Target, a SET domain-containing protein: MDLHPPKKIKICEIKDKGRGVISTENIAQGEIIETCPLIILGEQDSQFIGEKSDTLRHYHLYQQKFNRNCIMLGYASLYNHSFEPNSDIEYENDPKAKILIFRAIKDIGVGEEITWDYNFDNNIVEFMPANQNE

Starting antibody Fv: VH: DVKLVESGGGLVKPGGSLKLSCAASGFKVKHYQMSWVRQTPEKRLEWVAIISSRNNEKYYSDSVKGRFTISRDNAKNTLYLQMSSLKSEDTAMYYCTRGDIPQGRERGRSYWGQGTSVTVSS VL: DIQMTQSPASLSASVGETVTITCRASGNIGFQLAWYQQKQGKSPQLLVYNVFFRADGVPSRFSGSGSGTQYSLKINSLQPEDFGSYYCQHTGINSWTFGGGTKLEIK

This is the structural model for those sequences.
């Protein structure tokens, strides 16, 4: 599975939010913004993060596809939250693929911040996605 | 401050109807998955209905499907449960809840109202 | 639907003891499991989610464990405020099911 770095986004400081990600080019609705590899966590790692970790707790997310906590690699760990987002998370069709796809759900202009809704997934209940400011 | 206040419960005869309300403050109901959970006199907790925020999809437990309707009015910031064809087994305390598994630095929380009592009796 | 079998239904213990409550799912639920505490006269409150993660304000004497179909909530060094009822919950995509509950009483 080929992984390509994102070409139309950059990390920058967002006022009053710390680090974030903005578009450097126009991104059309439906376009893939970023494909993010996942590190799937085992039971012992998940238990440690849940009980003891301060830092890793903020950089992990639960993925229903695997019924496991994961570390998401890529810039998308720095996308900030919005209740009116311009991107959304989706799974790769291959049931064994350990990636997440962020797709634009509306046109995104140059300089516009990339955002997604942290509070729930596409089904019913959103569990512990990790995306940190700072 | 997040607050949920249920109302509309009462005594009703079998086959009757009742509409429960949940007034929300401190957040906008349109932004969150909202649900109804009930607790029977035997202290069992039972899921009743869920309404998603993103696509406004509605899900019901098998025990109420076809009889109950969850809805929300975003302008009034209020969640509803329309109950019809009520049965004695629907007797319970009904709680309005907000799912809150936040991303990032915050720990998860649950937000439940105080409940409103529904008694279905001849 | 997933069925949740919680045990024991009732438990008596003294302050300072350690207790364990278990929950078994009828199928593999992975980490889609939460625990709730309900004190008398109050609504349920989230205690642990995603098996291992304590909710805001929950003291470290509470810990969750498990995977697959078998899950436990452990309460170390019981305090007077810990007496009440405990429920596990499968937090699935299309359905939520609760265990039957465990009433924890002071001995």
């Amino acid at each position: 599975m080929d992984l390509h770095p994102p070409k139309k986004i950059k990390i920058c400081e967002i006022k009053d939010k710390g680090r974030g990600v903005i578009s450097t080019e126009n991104i059309a609705q439906g376009e893939i913004i970023e494909t993010c590899p996942l590190i799937i966590l085992g039971e012992q790692d998940s238990q440690f993060i849940g009980e003891k970790s301060d830092t890793l707790r903020h950089y992990h997310l639960y993925q229903q596809k695997f019924n496991r906590n994961c570390i998401m690699l890529g810039y998308a760990s720095l996308y900030n939250h919005s209740f009116e987002p311009n991107s959304d998370i989706e799974y790769e069709n291959d049931p064994k693929a350990k990636i997440l796809i962020f797709r634009a759900i509306k046109d995104i202009g140059v300089g516009e911040e990339i955002t997604w809704d942290y509070n729930f997934d596409n089904n019913i209940v959103e569990f512990m996605p990790a995306n940190q400011n700072e | 401050d997040v607050k949920l206040v249920e109302s509309g419960g009462g005594l009703v005869k079998p086959g009757g109807s009742l509409k429960l309300s949940c007034a929300a403050s401190g957040f906008k109901v349109k932004h969150y998955q909202m649900s109804w959970v009930r607790q029977t006199p035997e202290k069992r907790l039972e899921w009743v209905a869920i309404i998603s925020s993103r696509n406004n999809e509605k899900y019901y437990s098998d025990s109420v499907k076809g009889r109950f309707t969850i809805s929300r009015d975003n302008a009034k910031n209020t969640l509803y449960l329309q109950m019809s064809s009520l049965k004695s087994e629907d007797t319970a305390m009904y709680y309005c809840t907000r799912g809150d598994i936040p991303q990032g630095r915050e720990r998860g929380r649950s937000y439940w109202g105080q409940g409103t009592s529904v008694t279905v009796s001849s | 639907d997933i069925q949740m079998t919680q045990s024991p239904a009732s438990l008596s213990a003294s302050v300072g003891e350690t207790v364990t409550i278990t929950c078994r799912a009828s199928g593999n639920i992975g980490f889609q499991l939460a625990w709730y505490q309900q004190k008398q006269g109050k609504s349920p409150q989230l205690l642990v989610y995603n098996v291992f993660f304590r909710a805001d304000g929950v003291p470290s004497r509470f810990s969750g464990s498990g995977s697959g179909t078998q899950y436990s909530l452990k309460i170390n060094s019981l305090q007077p405020e810990d007496f009440g009822s405990y429920y596990c919950q499968h937090t699935g995509i299309n359905s939520w099911t609760f265990g039957g509950g465990t009433k924890l009483e002071i001995k």

Antibody residues carry H: for the heavy chain or L: for the light chain, while target residues have no prefix. Numbering runs sequentially along each chain and follows no antibody scheme. The structures here are computed, so every effect on binding is a prediction, not a measurement.

In the starting model, the light chain lies against target Glu43, Ser46, Gln47, Arg57 and Tyr62. CDR-H3 reaches His58, Trp116 and Tyr118, CDR-H1 rests on Phe83, and H:Arg54 forms a salt bridge with Asp88. Each mutant is built on the best design so far, called the current lead, and compared with it.

With L:Phe31Tyr + L:Gln32Ser, the modelled interaction gets stronger. These CDR-L1 neighbours both start out against Tyr62. L:Tyr31 stays there and adds a hydrogen bond from its backbone, though it loses touch with Glu43 and Arg68. The shorter L:Ser32 hydrogen-bonds to Tyr62 and Gln64, where glutamine only made contact. The new bonds may explain the gain, but the pose also shifts and neither swap is tested alone. Both are carried forward.

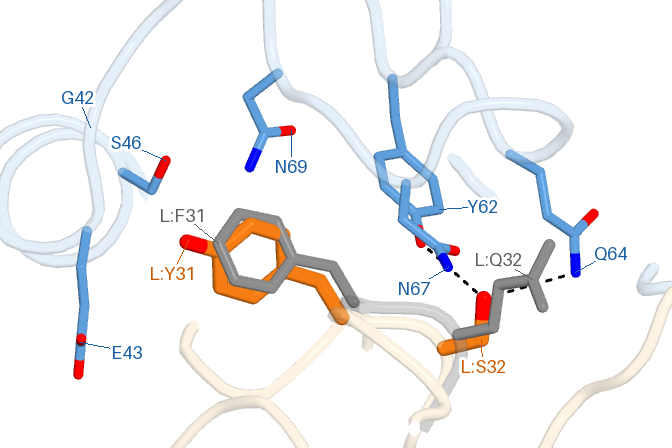
L:Phe31Tyr + L:Gln32Ser near target Ser46, Tyr62 and Gln64, with old side chains gray, new ones orange and target residues blue. These views use one predicted model apiece and draw its polar contacts as dashes; only those that persist from model to model count as bonds in the text.

L:Ile29Leu + L:Tyr31Ala is predicted to impair binding. Both CDR-L1 residues gain backbone hydrogen bonds to Asn67 in a shifted pose. Alanine still touches Tyr62, but the hydrogen bond to it and the contact with Ser46 disappear. The added bonds may not make up for losing the ring, and the pair is dropped.

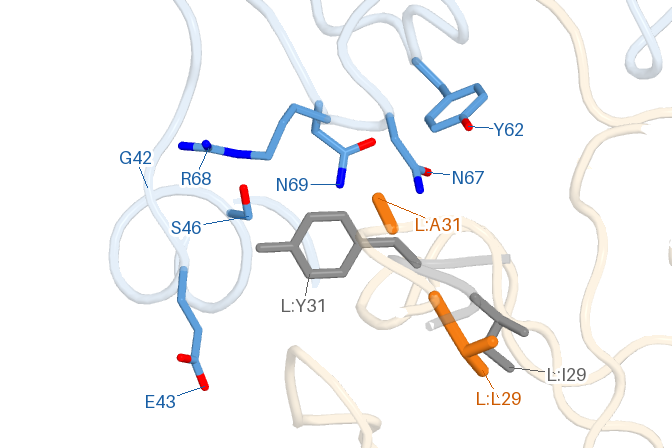
L:Ile29Leu + L:Tyr31Ala beside target Ser46, Tyr62 and Asn67.

The CDR-L3 mutant L:Gln89Ile + L:Ile93His scores below the current lead. Position 89 has no consistent contact in either form. L:Ile93 rests on Gln64, whereas histidine only grazes Ile124. As the pose moves, L:Ser67 also loses its hydrogen bond to Glu43, so the cost may be spread across the light chain. Neither swap is kept.

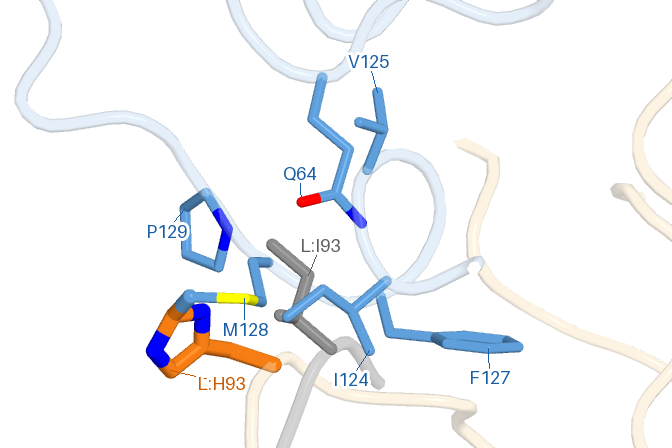
L:Ile93His with target Gln64 and Ile124.

H:Asp100Glu + L:Ser32Arg is expected to be a much weaker binder. Position 100 in CDR-H3 hardly reaches the target with either acid. L:Arg32 gains a salt bridge with Asp121 but gives up serine's hydrogen bonds to Tyr62 and Gln64, and the bond from L:Tyr31 goes too. Arginine may be too long for this polar cluster. The mutant is rejected despite its new salt bridge.

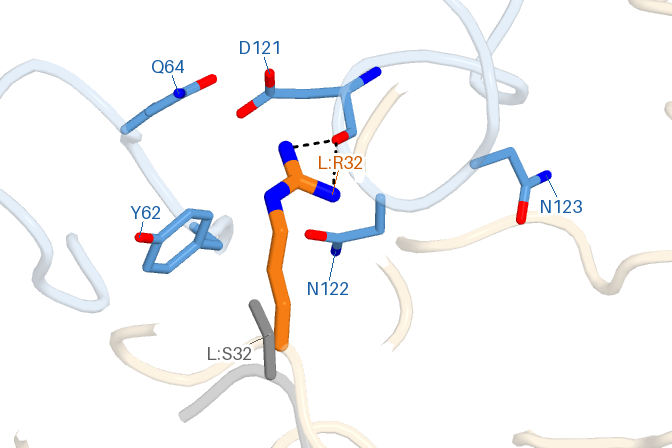
L:Ser32Arg among target Tyr62, Gln64 and Asp121.

L:Gly30Asp makes the modelled interaction far weaker. Glycine at this CDR-L1 position only brushes Tyr62 and Asn67. Aspartate presses against Asn67, the pose shifts, and neighbouring L:Tyr31 loses its hold on Ser46 and Tyr62. The loop may need glycine's small size or backbone freedom, and glycine stays.

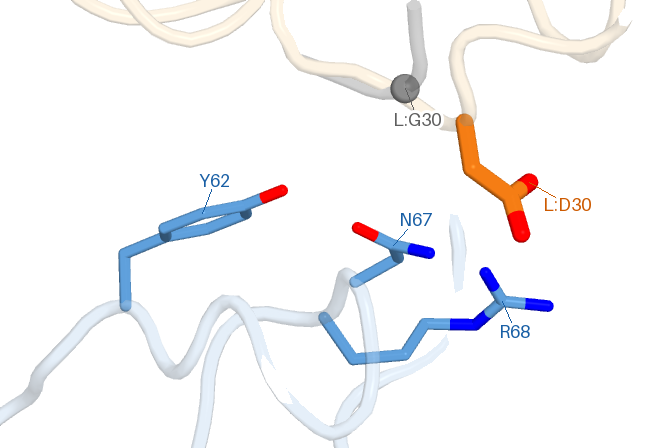
L:Gly30Asp next to target Tyr62, Asn67 and Arg68.

H:Gln33Ile leaves predicted binding about the same. The CDR-H1 glutamine touches Glu126, while isoleucine finds no lasting partner. In the shifted pose L:Ile93 picks up Glu126, which may offset the loss. The current lead is unchanged.

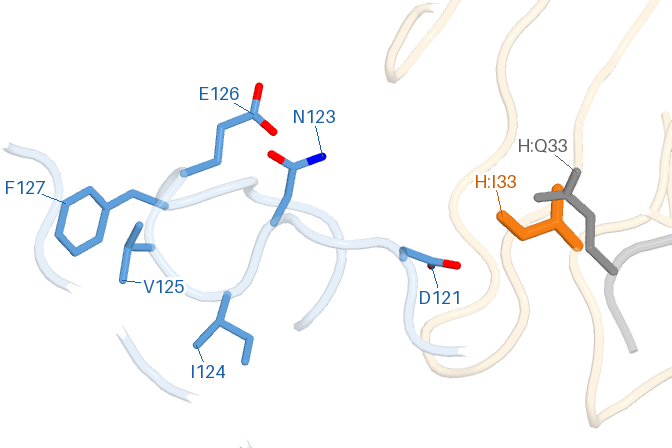
H:Gln33Ile near target Glu126 and Phe127.

H:Gly104Phe is predicted to improve binding. Glycine offers only a backbone hydrogen bond to His58. Phenylalanine at this CDR-H3 position settles among Tyr59, His60, Leu61, Met72, Ser77, Trp116 and Tyr118, a largely aromatic and hydrophobic pocket that should suit a nonpolar ring. The pose adjusts, and the flanking residues gain hydrogen bonds: H:Gln103 to the Tyr62 backbone, and H:Arg105 to Tyr118 and the Ser77 backbone. These gains appear to outweigh the loss of L:Tyr31's bond to Tyr62. This mutant becomes the current lead.

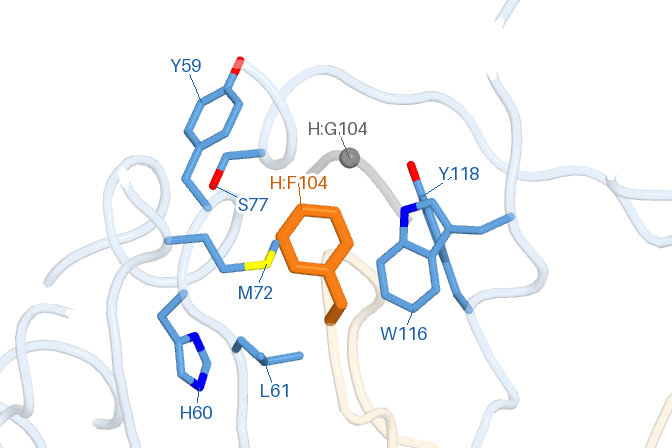
H:Gly104Phe among target Tyr59, Leu61, Met72, Trp116 and Tyr118, with the old binder laid onto the new pose.

H:Gly99Ala + L:Ser32Asp scores above the current lead. Position 99 in CDR-H3 makes no regular contact before or after. L:Ser32 by now hydrogen-bonds to Tyr62 and Asn67, and aspartate keeps both while adding Gln64. A short carboxylate is well suited to accepting bonds from such hydroxyl and amide groups. H:Arg54 and H:Asn55 also gain backbone bonds to Asp121. Aspartate offers the more direct explanation, but alanine could help by shaping its loop. Both swaps are kept.

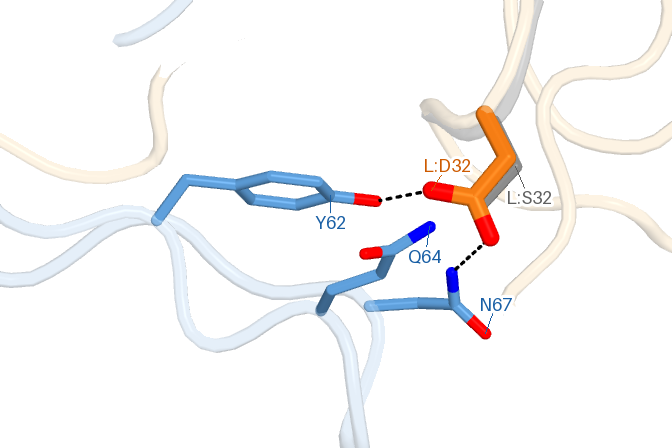
L:Ser32Asp with target Tyr62, Gln64 and Asn67.

For H:Phe104Gly + L:Gly30Ser, the modelled interaction gets much weaker. Glycine vacates the pocket and merely skims its lining, while L:Ser30 leans on Asn67. The pose shifts, and H:His31 and H:Ser53 lose their bonds to Asn119. Earlier single swaps favored phenylalanine at H:104 and glycine at L:30, so both changes may contribute. The pair is discarded.

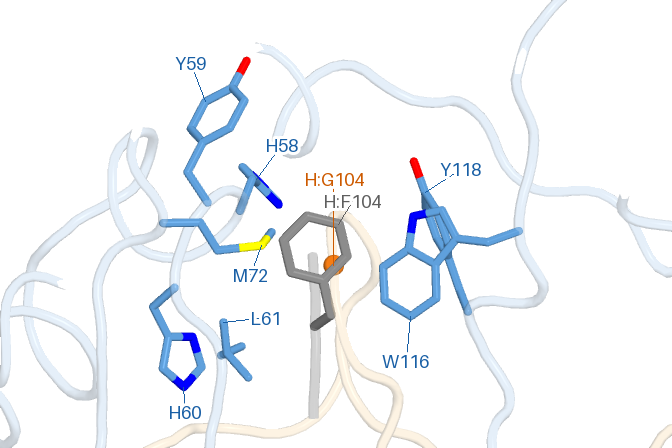
H:Phe104Gly near target His58, His60, Trp116 and Tyr118.

H:Arg107Thr scores level with the current lead. The CDR-H3 arginine sits close to target Arg57, and threonine removes this pairing of like charges while scarcely touching His58. Any repulsion seems to cost little, perhaps because the long side chains can move apart. Arginine remains.

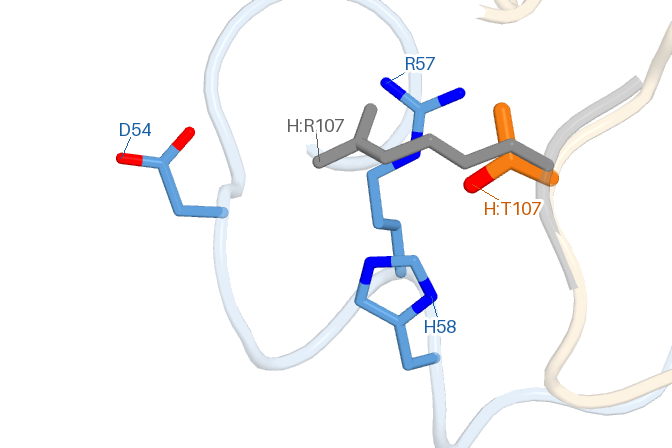
H:Arg107Thr near target Asp54, Arg57 and His58.

H:Phe104Pro + L:Phe52Tyr is predicted to impair binding severely. In CDR-L2, tyrosine keeps the contacts with Ser46 and Gln47 and adds a hydrogen bond to Glu43. Proline, however, keeps none of the pocket contacts, and CDR-H2 loses bonds to Asn119 and Asp121 as the pose moves. The empty pocket is the likelier cause, and neither swap is adopted.

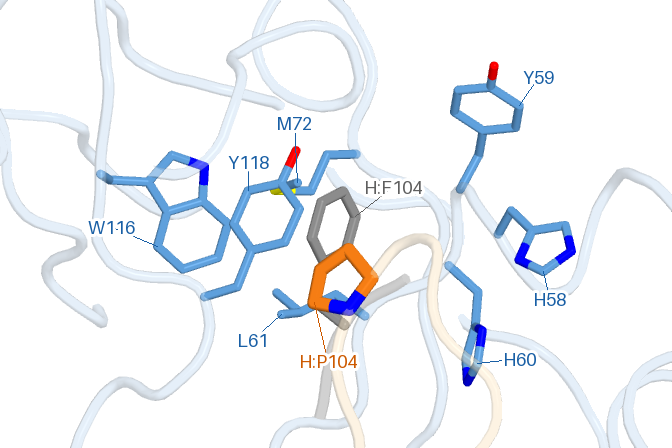
H:Phe104Pro near target Tyr59, Leu61, Trp116 and Tyr118.

L:Ile93Pro has no clear effect on the modelled interaction. Isoleucine now touches Gln64 and Asn122, and proline retains only Gln64, which suggests that the Asn122 contact is dispensable. The current lead stands.

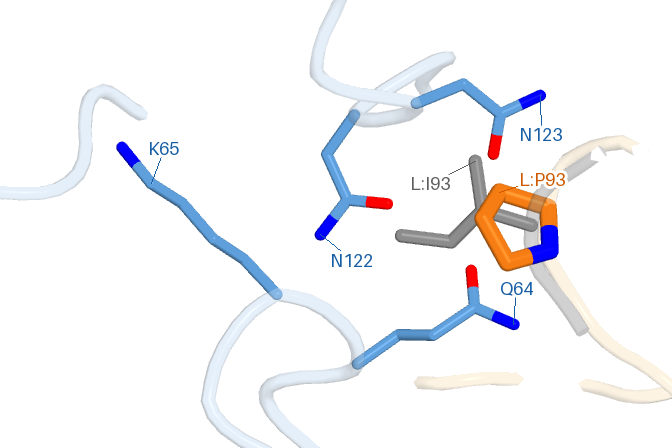
L:Ile93Pro beside target Gln64 and Asn122.

H:Tyr32Phe + L:Phe52Trp is expected to bind about as well as the current lead. Without its hydroxyl, the CDR-H1 ring keeps Phe83 but loses Asn119. L:Trp52 extends beyond Ser46 and Gln47 to Glu43, Gly50 and Glu51. Either the effects cancel or covering more of this polar helix earns little. The pair is not carried forward.

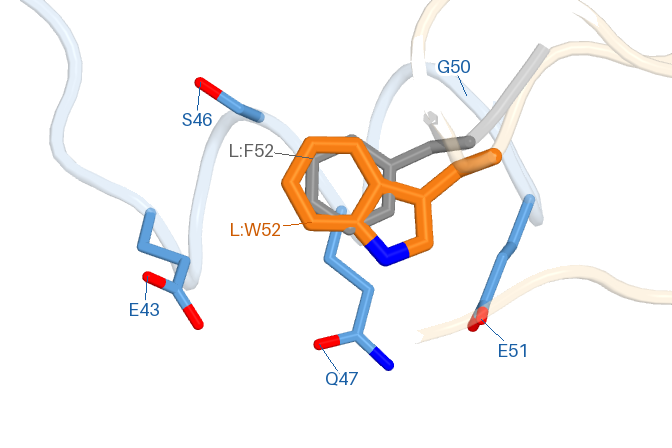
L:Phe52Trp along target Glu43, Ser46, Gln47, Gly50 and Glu51.

H:Phe104Leu + L:Asn50Gln scores far below the current lead. Position 50 in CDR-L2 touches Tyr62 with either amide. Leucine retains much of the pocket and forms a backbone hydrogen bond with His60, but no longer reaches Met72. CDR-H2 also loses bonds to Asn119 and Asp121. A branched side chain may fill the pocket less well than a flat ring, though these contacts do not fully explain so large a drop, and glutamine may share the blame. Both swaps are set aside.

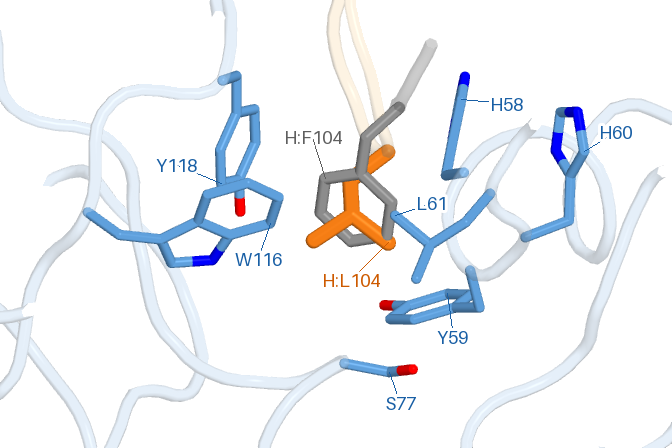
H:Phe104Leu among target Tyr59, His60, Leu61, Trp116 and Tyr118.

H:Asn55Gly + H:Phe104Met weakens the modelled interaction. In CDR-H2, glycine gives up asparagine's backbone and side-chain hydrogen bonds to Asp121. Methionine holds Ser77, Trp116 and Tyr118 but misses Tyr59, His60, Leu61 and Met72. Either loss could account for the decline, and the mutant is dropped.

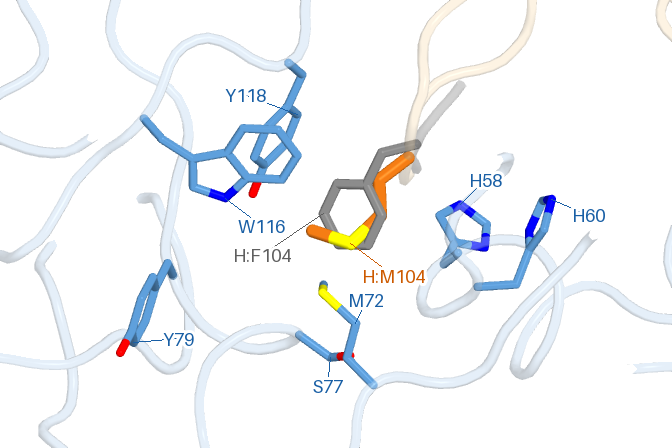
H:Phe104Met near target Ser77, Trp116 and Tyr118.

With H:Ser53Lys + H:Arg107Pro, predicted binding is essentially unchanged. In CDR-H2, lysine trades serine's side-chain bond to Asp121 for a salt bridge with Asp117 and still bonds to the Asn119 backbone. Nearby, H:Arg54 loses contact with Asp117 and H:His31 loses its bond to Asn119, which may cancel the gain. Proline removes the charge near Arg57 and makes no stable contact. Neither swap is retained.

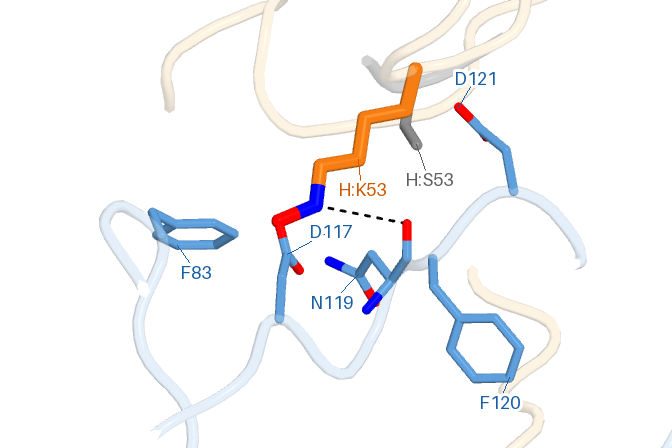
H:Ser53Lys with target Asp117, Asn119 and Asp121.

The best design overall carries H:Gly99Ala + H:Gly104Phe + L:Phe31Tyr + L:Gln32Asp. It is expected to be a much stronger binder than the starting Fv, and its interface is modelled with confidence.

Final sequence: VH: DVKLVESGGGLVKPGGSLKLSCAASGFKVKHYQMSWVRQTPEKRLEWVAIISSRNNEKYYSDSVKGRFTISRDNAKNTLYLQMSSLKSEDTAMYYCTRADIPQFRERGRSYWGQGTSVTVSS VL: DIQMTQSPASLSASVGETVTITCRASGNIGYDLAWYQQKQGKSPQLLVYNVFFRADGVPSRFSGSGSGTQYSLKINSLQPEDFGSYYCQHTGINSWTFGGGTKLEIK

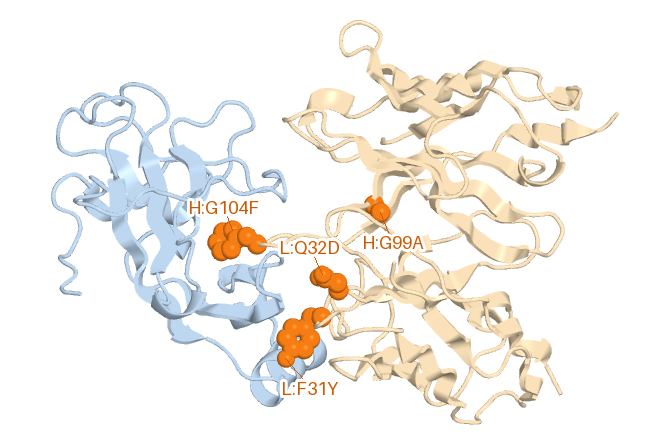
The whole final complex, with the target pale blue, the binder pale orange and the side chains that differ from the start as orange spheres.

Against this target, the predictions most clearly favor an aromatic ring at H:104, filling the pocket formed by Tyr59, His60, Leu61, Met72, Ser77, Trp116 and Tyr118, with H:Gln103 and H:Arg105 hydrogen-bonding on either side. Every mutant that replaces this phenylalanine scores lower, although each carries a second swap. In CDR-L1, they favor glycine at L:30, a ring against Tyr62 at L:31, and a short hydrogen-bond acceptor at L:32 facing Tyr62, Gln64 and Asn67.

The favored model also keeps polar CDR-H2 residues at H:53 to H:55 along Asn119 and Asp121, the salt bridge from H:Arg54 to Asp88, and aromatic residues on Phe83 and along the helix from Ser46 to Gly50. Extra bulk at L:52 or removal of the charge at H:107 brings no predicted gain. The predictions argue against emptying the pocket, crowding L:30, or trading the close hydrogen bonds at L:32 for a long side chain and a salt bridge.